Client: The target is quinone reductase from Pseudomonadota: MATVAYRLLGISGSLRSQSTNTAVLKALASRLGDRATMSLFSLNDIPLYNADLEAEALPASVAALKEAISQAAGLIICSPEYNYGTSGVLKNALDWASRPGFNSPLKNKPVLIMTSSPGVLGGVRAQSQLRETLSATLSRVVCSPQIVIPGVNQKIQDGHFVDETTIEFMLAAVDHLVAEIRMLASGPVS

The starting nanobody is: EVQLVESGGGVVQPGGSLRLSCAASGFTISDAALYWYRQAAGIERELIASISMDGKTDYVDSVKGRFTISRDNSENTMYLQMNSLRAEDTGLYYCTAYDLFVIIPDDDDKNLYWGQGTLVTVSS

In silico complex, binder last:
Amino acid sequence: MATVAYRLLGISGSLRSQSTNTAVLKALASRLGDRATMSLFSLNDIPLYNADLEAEALPASVAALKEAISQAAGLIICSPEYNYGTSGVLKNALDWASRPGFNSPLKNKPVLIMTSSPGVLGGVRAQSQLRETLSATLSRVVCSPQIVIPGVNQKIQDGHFVDETTIEFMLAAVDHLVAEIRMLASGPVS
Amino acid sequence: EVQLVESGGGVVQPGGSLRLSCAASGFTISDAALYWYRQAAGIERELIASISMDGKTDYVDSVKGRFTISRDNSENTMYLQMNSLRAEDTGLYYCTAYDLFVIIPDDDDKNLYWGQGTLVTVSS
């Protein structure tokens, strides 16, 4: 009996060319096996949120982000911690994707949050900020142990994230995400 | 290698029609959102038409009712039908594609691709 392969959307909260958050998502994507598939959506082209742009001609990058979120069965966000919170680029993208209010593609969307930092805490404050933001967008943040990645720079070799223990922990969290997605697909939805 | 190649541009009188084509290679447009931009001399590129993966279209007010975007996934090509052309429609027309489902791990994969442009001149 064939199982349905869900499409997941990965979003890195860092734009830099050697982004550790992007490397984390790529490592996870390559290890998913038959759990799901994952695509990355780059935030490089997302302009600063401006309600005038929303009303006039929605920027193509924003429209594509919202459509990618809408088409995805679930999201995986990997954010750095900047100044005790998520990155500005990620917050800005979520502000765009949360429109229209209470009826956005983020509504009811299963989301797995991962954070990283070069320090010992691995982005625990960014975790808290993202959970509050995603509660306002009415998203379904997956109930699983938090994925925080301390000392992330030491876990990169030749541009690849290589910490096997963290990868296994991330894969277990994806199992929870897929379980949430399956419940939404098979049951009544309100 | 991903390529978007526009064709169908040319010189036309006001009130005339042109049909632009954008042929894609190196990826499948069925998983993409597709767009047409135009650029008049000395002006920034302007998004004028969009078509979603599911076929939903949108247009800027200046082209509504005159231009029609469409896609043919079996030919991996999208089109822009331009009717009732005006002098202000003169410019370079670019197709773009947002590939919504870029499969990892290719390091050179990206979501956004641009064509090289095709020139439309509405005679003056």
């Amino acid at each position: 009996m064939a199982t349905v392969a869900y499409r997941l959307l990965g979003i890195s909260g860092s734009l830099r060319s050697q982004s550790t958050n992007t490397a984390v998502l790529k490592a996870l994507a390559s290890r998913l096996g038959d759990r799901a598939t994952m695509s990355l959506f780059s935030l490089n082209d997302i302009p600063l949120y401006n309600a005038d742009l929303e009303a006039e001609a929605l920027p193509a990058s924003v429209a594509a982000l919202k459509e990618a979120i809408s088409q995805a069965a679930g999201l995986i966000i990997c954010s750095p911690e900047y100044n005790y919170g998520t990155s500005g680029v990620l917050k800005n993208a979520l502000d765009w994707a949360s429109r229209p209010g209470f009826n956005s593609p983020l509504k009811n969307k299963p989301v797995l949050i991962m954070t990283s930092s070069p320090g010992v805490l691995g982005g625990v404050r960014a975790q808290s900020q993202l959970r509050e933001t995603l509660s306002a967008t009415l998203s379904r943040v997956v109930c699983s142990p938090q994925i925080v990645i301390p000392g992330v720079n030491q876990k990169i070799q030749d541009g690849h994230f290589v910490d096997e223990t963290t990868i296994e922990f991330m894969l277990a969290a994806v199992d929870h995400l897929v379980a949430e997605i399956r419940m939404l697909a098979s049951g009544p939805v309100s | 290698e991903v390529q978007l190649v526009e064709s169908g541009g040319g010189v036309v009188q006001p009130g005339g029609s042109l049909r632009l084509s954008c042929a894609a290679s190196g990826f499948t447009i069925s998983d993409a959102a597709l767009y047409w931009y135009r650029q008049a001399a000395g002006i920034e590129r302007e998004l004028i038409a969009s078509i979603s993966m599911d076929g939903k279209t949108d247009y800027v007010d200046s082209v509504k009712g005159r231009f029609t975007i469409s896609r043919d996934n079996s030919e991996n090509t999208m089109y822009l039908q331009m009717n009732s052309l005006r002098a202000e429609d003169t410019g370079l027309y670019y197709c773009t594609a947002y590939d919504l489902f870029v499969i990892i791990p290719d390091d050179d994969d990206k979501n956004l691709y641009w064509g090289q442009g095709t020139l439309v001149t509405v005679s003056s």

Consultant: All structures and binding outcomes here are computational estimates, and none has been measured.

Client: Numbering sequentially along each chain, what does Y35->F in the binder's CDR1 do?

Consultant: The predicted effect is positive, and this variant becomes the baseline. Tyrosine rests against target A60 and hydrogen-bonds to its backbone. Phenylalanine gives up that bond but touches both A60 and A63, so this alanine patch may prefer a nonpolar ring. Elsewhere, binder D107 loses its salt bridge to target K26.

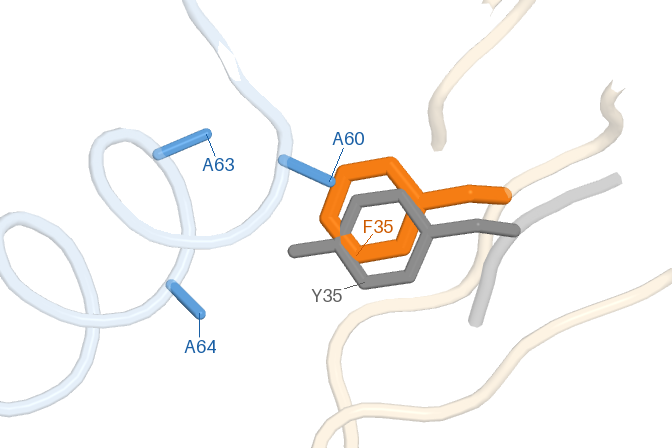
Y35->F near target A60, A63 and A64, with the old side chain gray, the new one orange and target residues blue. Only one of the repeated predictions is pictured each time, with dashes for its possible hydrogen bonds; the text counts only contacts that most of the models share.

Client: What about M53->Q in CDR2?

Consultant: Predicted affinity falls sharply. Methionine lies against target Q71 while its backbone hydrogen-bonds to E67. Glutamine yields no reliable binding arrangement, perhaps because an amide replaces nonpolar packing poorly.

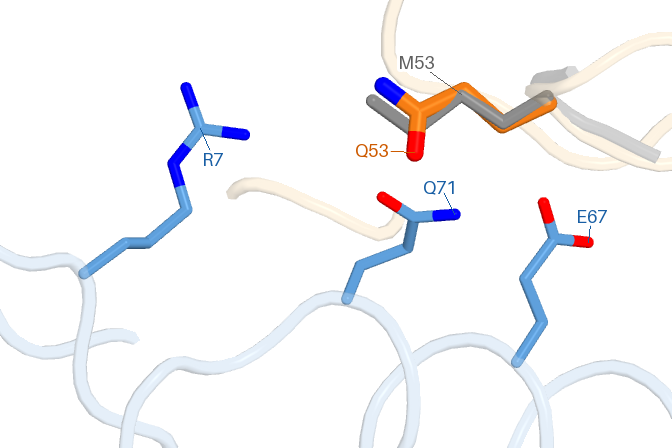
M53->Q overlaid on the earlier design's pose, with target R7, E67 and Q71.

Client: And P105->I in CDR3?

Consultant: The modelled interaction gets stronger, so I105 joins the baseline. Proline has no consistent target contact, and isoleucine only grazes target K26, while binder I104 loses its packing against K26 and S39. These contacts don't explain the gain.

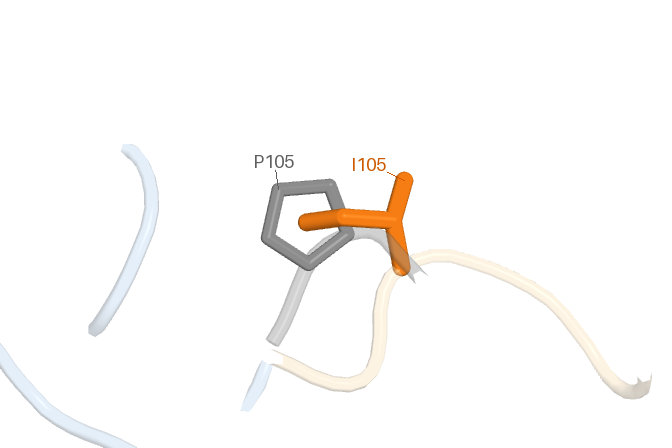
P105->I, with no target residue near enough to draw.

Client: What happens with the reverse substitution F35->Y?

Consultant: The predicted effect is strongly negative. Packing on target A60 and A63 gives way to an uncertain placement of the binder. The hydroxyl may suit that patch poorly, though the starting design accommodates it, so the size of the drop may depend on having I105.

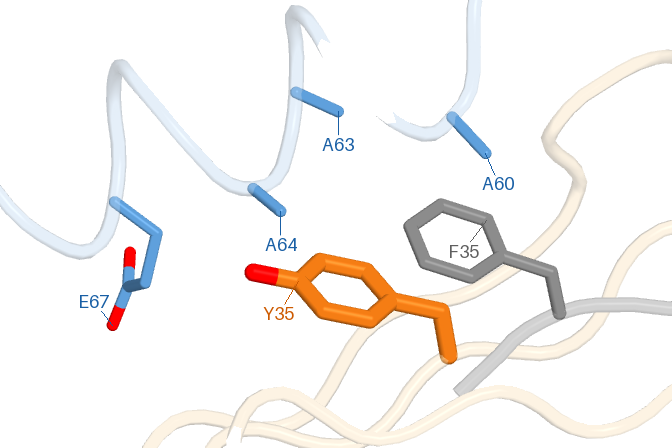
F35->Y beside target A60, A63, A64 and E67.

Client: How does I104->V in CDR3 fare?

Consultant: Predicted affinity is about level, and the baseline keeps I104. Isoleucine contacts target L40, while the smaller valine touches both L40 and K26. Binder F101 also gains a backbone hydrogen bond to target S39, without evident benefit.

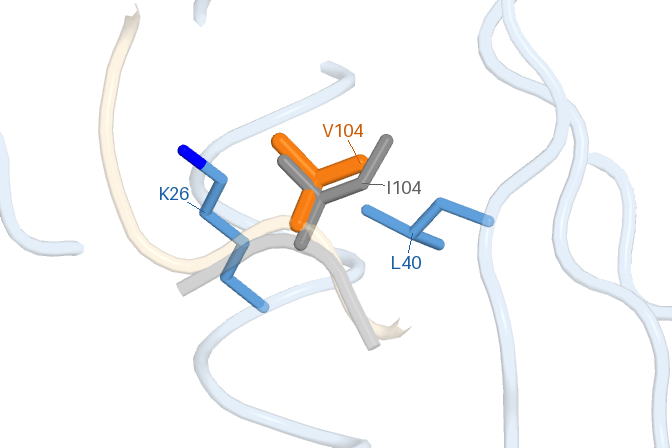
I104->V with target K26 and L40.

Client: And I104->L?

Consultant: The predicted effect is neutral, so the baseline stands. Leucine meets target L40 as isoleucine does, suggesting that exact aliphatic shape matters little here.

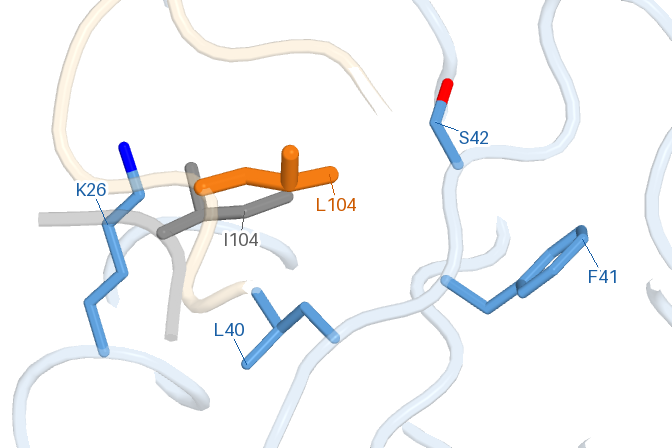
I104->L with target K26, L40, F41 and S42.

Client: What if F35->Y is paired with V102->A in CDR3?

Consultant: The modelled interaction gets much weaker, with no dependable pose. In the baseline, F35 sits on target A60 and A63, and V102 hydrogen-bonds to target L40, backbone to backbone. F35->Y alone causes a large drop, so this says little about the alanine.

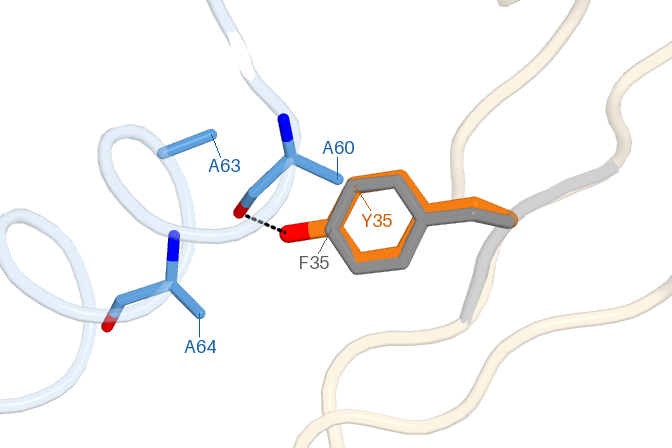
The F35->Y substitution of this pair, with target A60, A63 and A64.

Client: How about Y98->F with F101->Q, both in CDR3?

Consultant: Predicted affinity falls steeply, and the binder cannot be placed with confidence. Y98 normally covers target F41, A60, S61 and A64, while F101 lies against R7, S39 and Q71. Losing either the hydroxyl at 98 or the ring at 101 could be responsible.

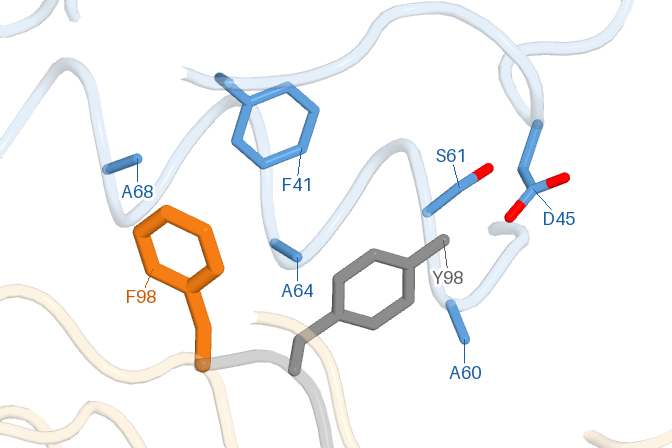
The Y98->F substitution of this pair, with target F41, D45, A60, S61, A64 and A68.

Client: And F101->S together with V102->S?

Consultant: This variant has a strongly negative predicted effect and no settled pose. Small polar serines replace both the ring that meets target R7, S39 and Q71 and the valine whose backbone bonds to L40. Lost nonpolar packing is a plausible cause, but the substitutions can't be separated.

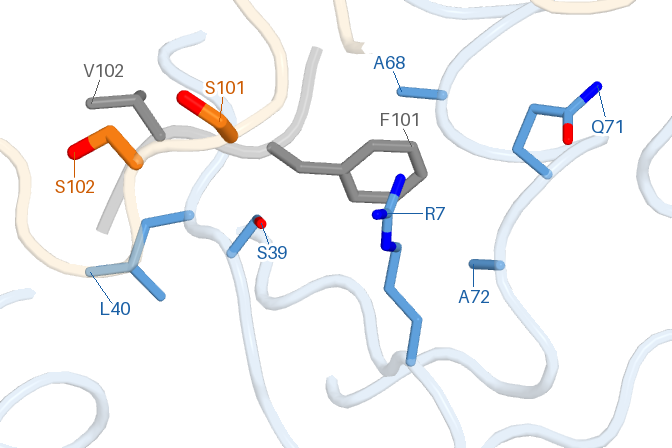
F101->S and V102->S with target R7, S39, L40, A68, Q71 and A72.

Client: What does V102->D do alone?

Consultant: The modelled interaction gets weaker. The backbone bond to target L40 is replaced by one to S39. Binder D54 loses its hydrogen bond to target Q71 and sits near the like-charged E67. Those shifts may outweigh a new salt bridge from binder D109 to target K26.

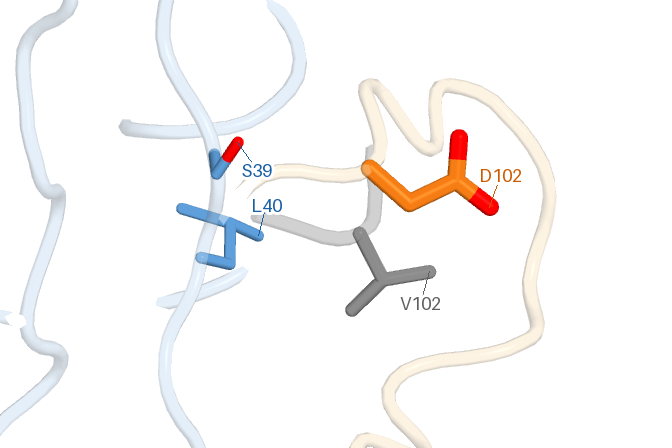
V102->D with target S39 and L40.

Client: What about F101->Y?

Consultant: Predicted affinity falls a long way, and no reliable complex emerges. Tyrosine only adds a hydroxyl to the ring lying against target R7, S39 and Q71, which suggests the site lacks room or a bonding partner for a polar tip.

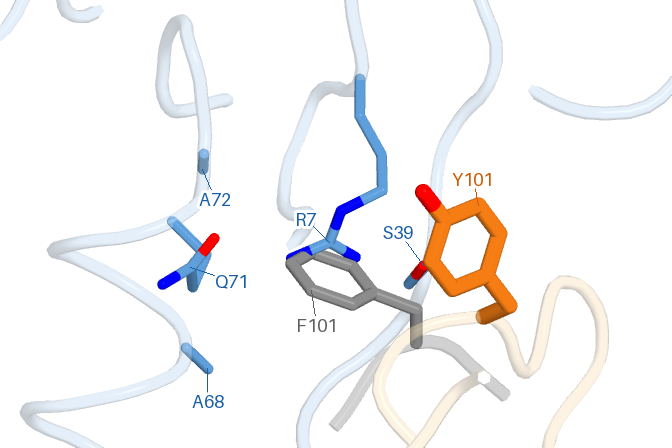
F101->Y with target R7, S39, A68, Q71 and A72.

Client: And S52->I in CDR2?

Consultant: The predicted effect is negative. Serine just brushes target E67, whereas isoleucine presses against it, and binder A33 now meets target A64. However, binder F101 loses contact with target S39, and binder V102 and N111 lose their bonds to the target backbone at L40 and S42. The added bulk may shift CDR3 away from that strand.

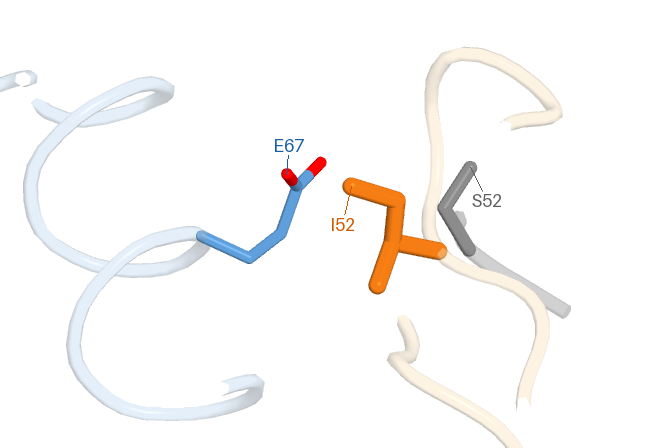
S52->I beside target E67.

Client: How does L112->P in CDR3 turn out?

Consultant: The modelled interaction gets much stronger, and P112 enters the baseline. Both residues only skim target D45, and binder N111 loses its contacts with target F41 and S42, so the contacts don't account for the gain. Proline restricts the backbone and might stabilize a useful loop shape.

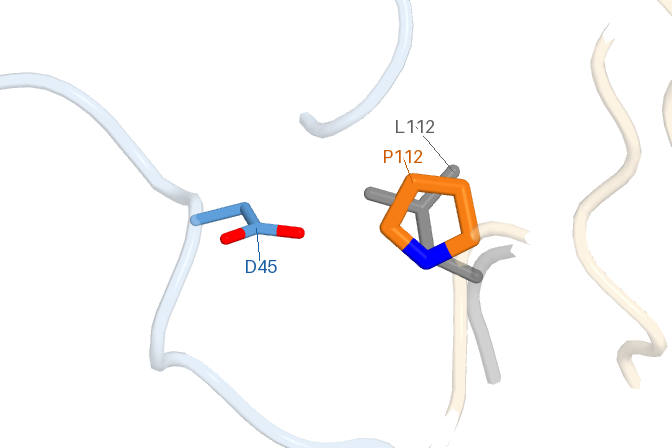
L112->P beside target D45.

Client: What about V102->A combined with I104->R?

Consultant: Predicted affinity rises, and both are carried forward. Position 102 trades its backbone bond to target L40 for a light touch on S39. Position 104 has no stable target contact by now, as either isoleucine or arginine. Binder F101 gains packing on target A72, and binder I105 on target A29, so the benefit may be indirect. Neither substitution can be credited alone.

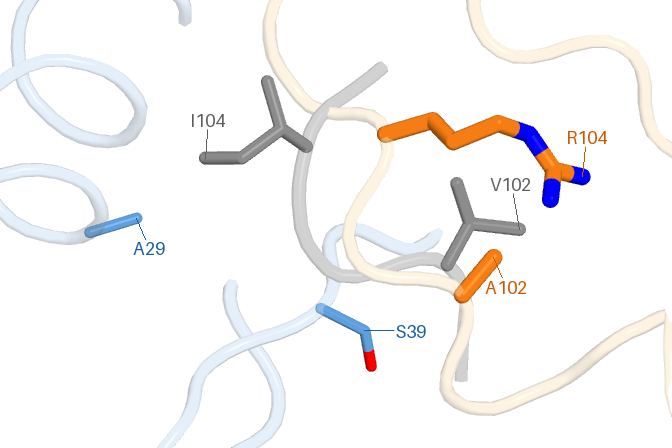
V102->A and I104->R with target A29 and S39.

Client: On that baseline, what does F101->E do?

Consultant: The predicted effect is heavily negative. Phenylalanine now fits among target R7, S39, A68, Q71 and A72, while glutamate hardly reaches R7 and S39. Binder L100 also exchanges contact with target A64 for F41. A charge opposite to the arginine's apparently cannot replace the ring's packing.

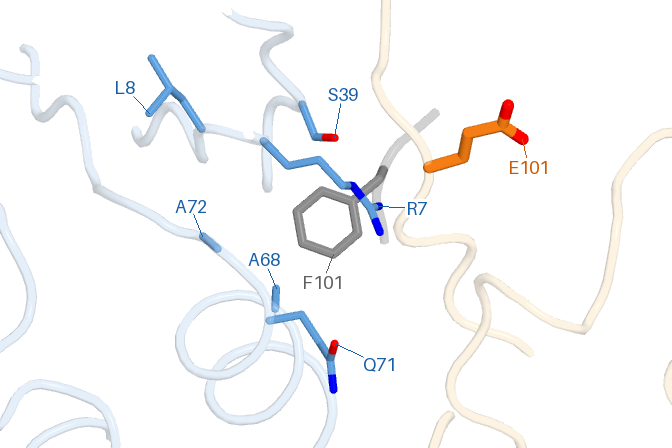
F101->E with target R7, L8, S39, A68, Q71 and A72.

Client: And F35->K?

Consultant: The modelled interaction becomes far weaker, leaving the binder's position uncertain. Target A60 and A63, which the ring contacts, offer nothing to balance lysine's charge, and that probably contributes.

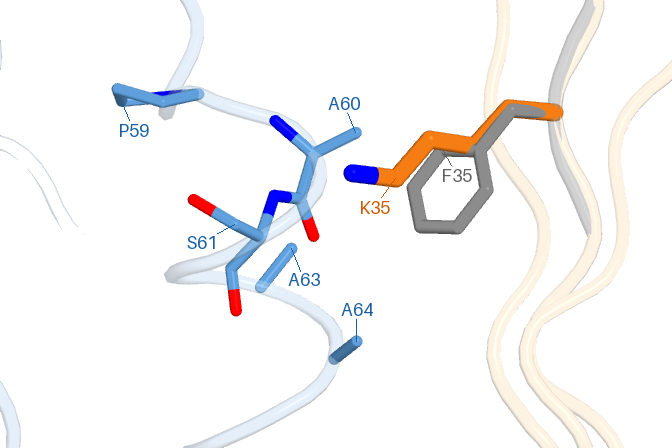
F35->K overlaid on the earlier design's pose, with target P59, A60, S61, A63 and A64.

Client: What about F101->A?

Consultant: Predicted affinity falls markedly. Of the ring's contacts with target R7, S39, A68, Q71 and A72, only a faint one with S39 remains. Binder L100 and I105 also lose their packing on target A64 and A29, respectively. A nonpolar side chain seems insufficient here without bulk.

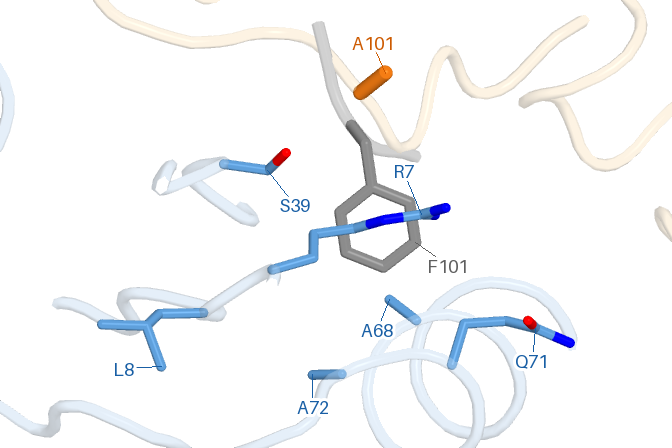
F101->A with target R7, L8, S39, A68, Q71 and A72.

Client: And L100->D with D109->E, both in CDR3?

Consultant: The predicted effect is strongly negative, with no trustworthy pose. L100 lies along target A64, E67 and A68, its backbone bonded to S39, while D109 touches target S42 and bonds to its backbone. Aspartate at 100 could lose packing and repel E67, but the longer acid at 109 may also contribute.

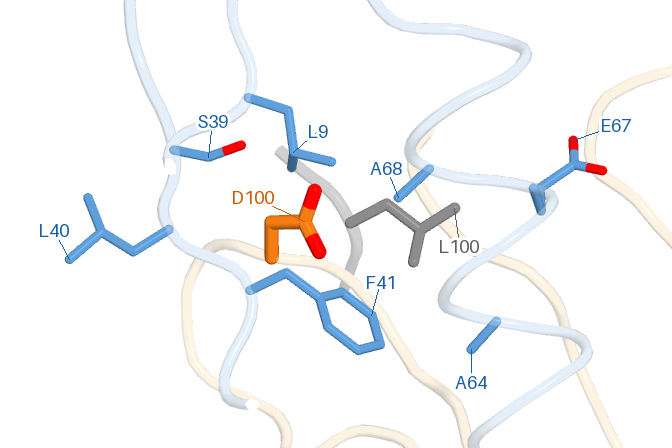
L100->D overlaid on the earlier design's pose, with target L9, S39, L40, F41, A64, E67 and A68.

Client: Which design comes out best overall?

Consultant: The one carrying Y35->F, V102->A, I104->R, P105->I and L112->P. Its interface is confidently modelled, and its predicted affinity is far above the starting design's. Its sequence is: EVQLVESGGGVVQPGGSLRLSCAASGFTISDAALFWYRQAAGIERELIASISMDGKTDYVDSVKGRFTISRDNSENTMYLQMNSLRAEDTGLYYCTAYDLFAIRIDDDDKNPYWGQGTLVTVSS

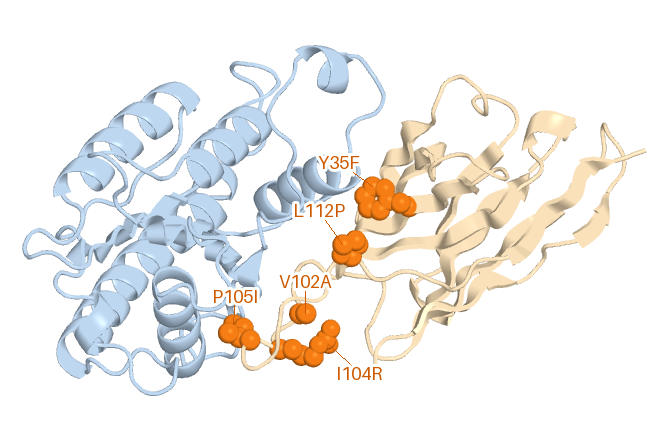
The final complex, with the target pale blue, the binder pale orange and side chains that differ from the start as orange spheres.

Client: So what does this target want from a binder?

Consultant: The predictions favor nonpolar packing along the target helix from A60 to Q71 and the neighboring strand around S39 and F41. The clearest preferences are for phenylalanine at binder positions 35 and 101. Binder M53 is favored over glutamine, and a small serine at 52 over isoleucine. Binder Y98 and L100 also cover the helix, though they change only in paired variants, so their individual needs are less certain. Binder D31 and D109 add polar contacts to target R7 and S42.

Within CDR3, the predictions also favor proline at 112, isoleucine at 105, and A102 together with R104, possibly through loop shape. They argue against a hydroxyl or positive charge at 35, a small, polar or charged residue at 101, aspartate at 102 and, more tentatively, an acid at 100 beside target E67.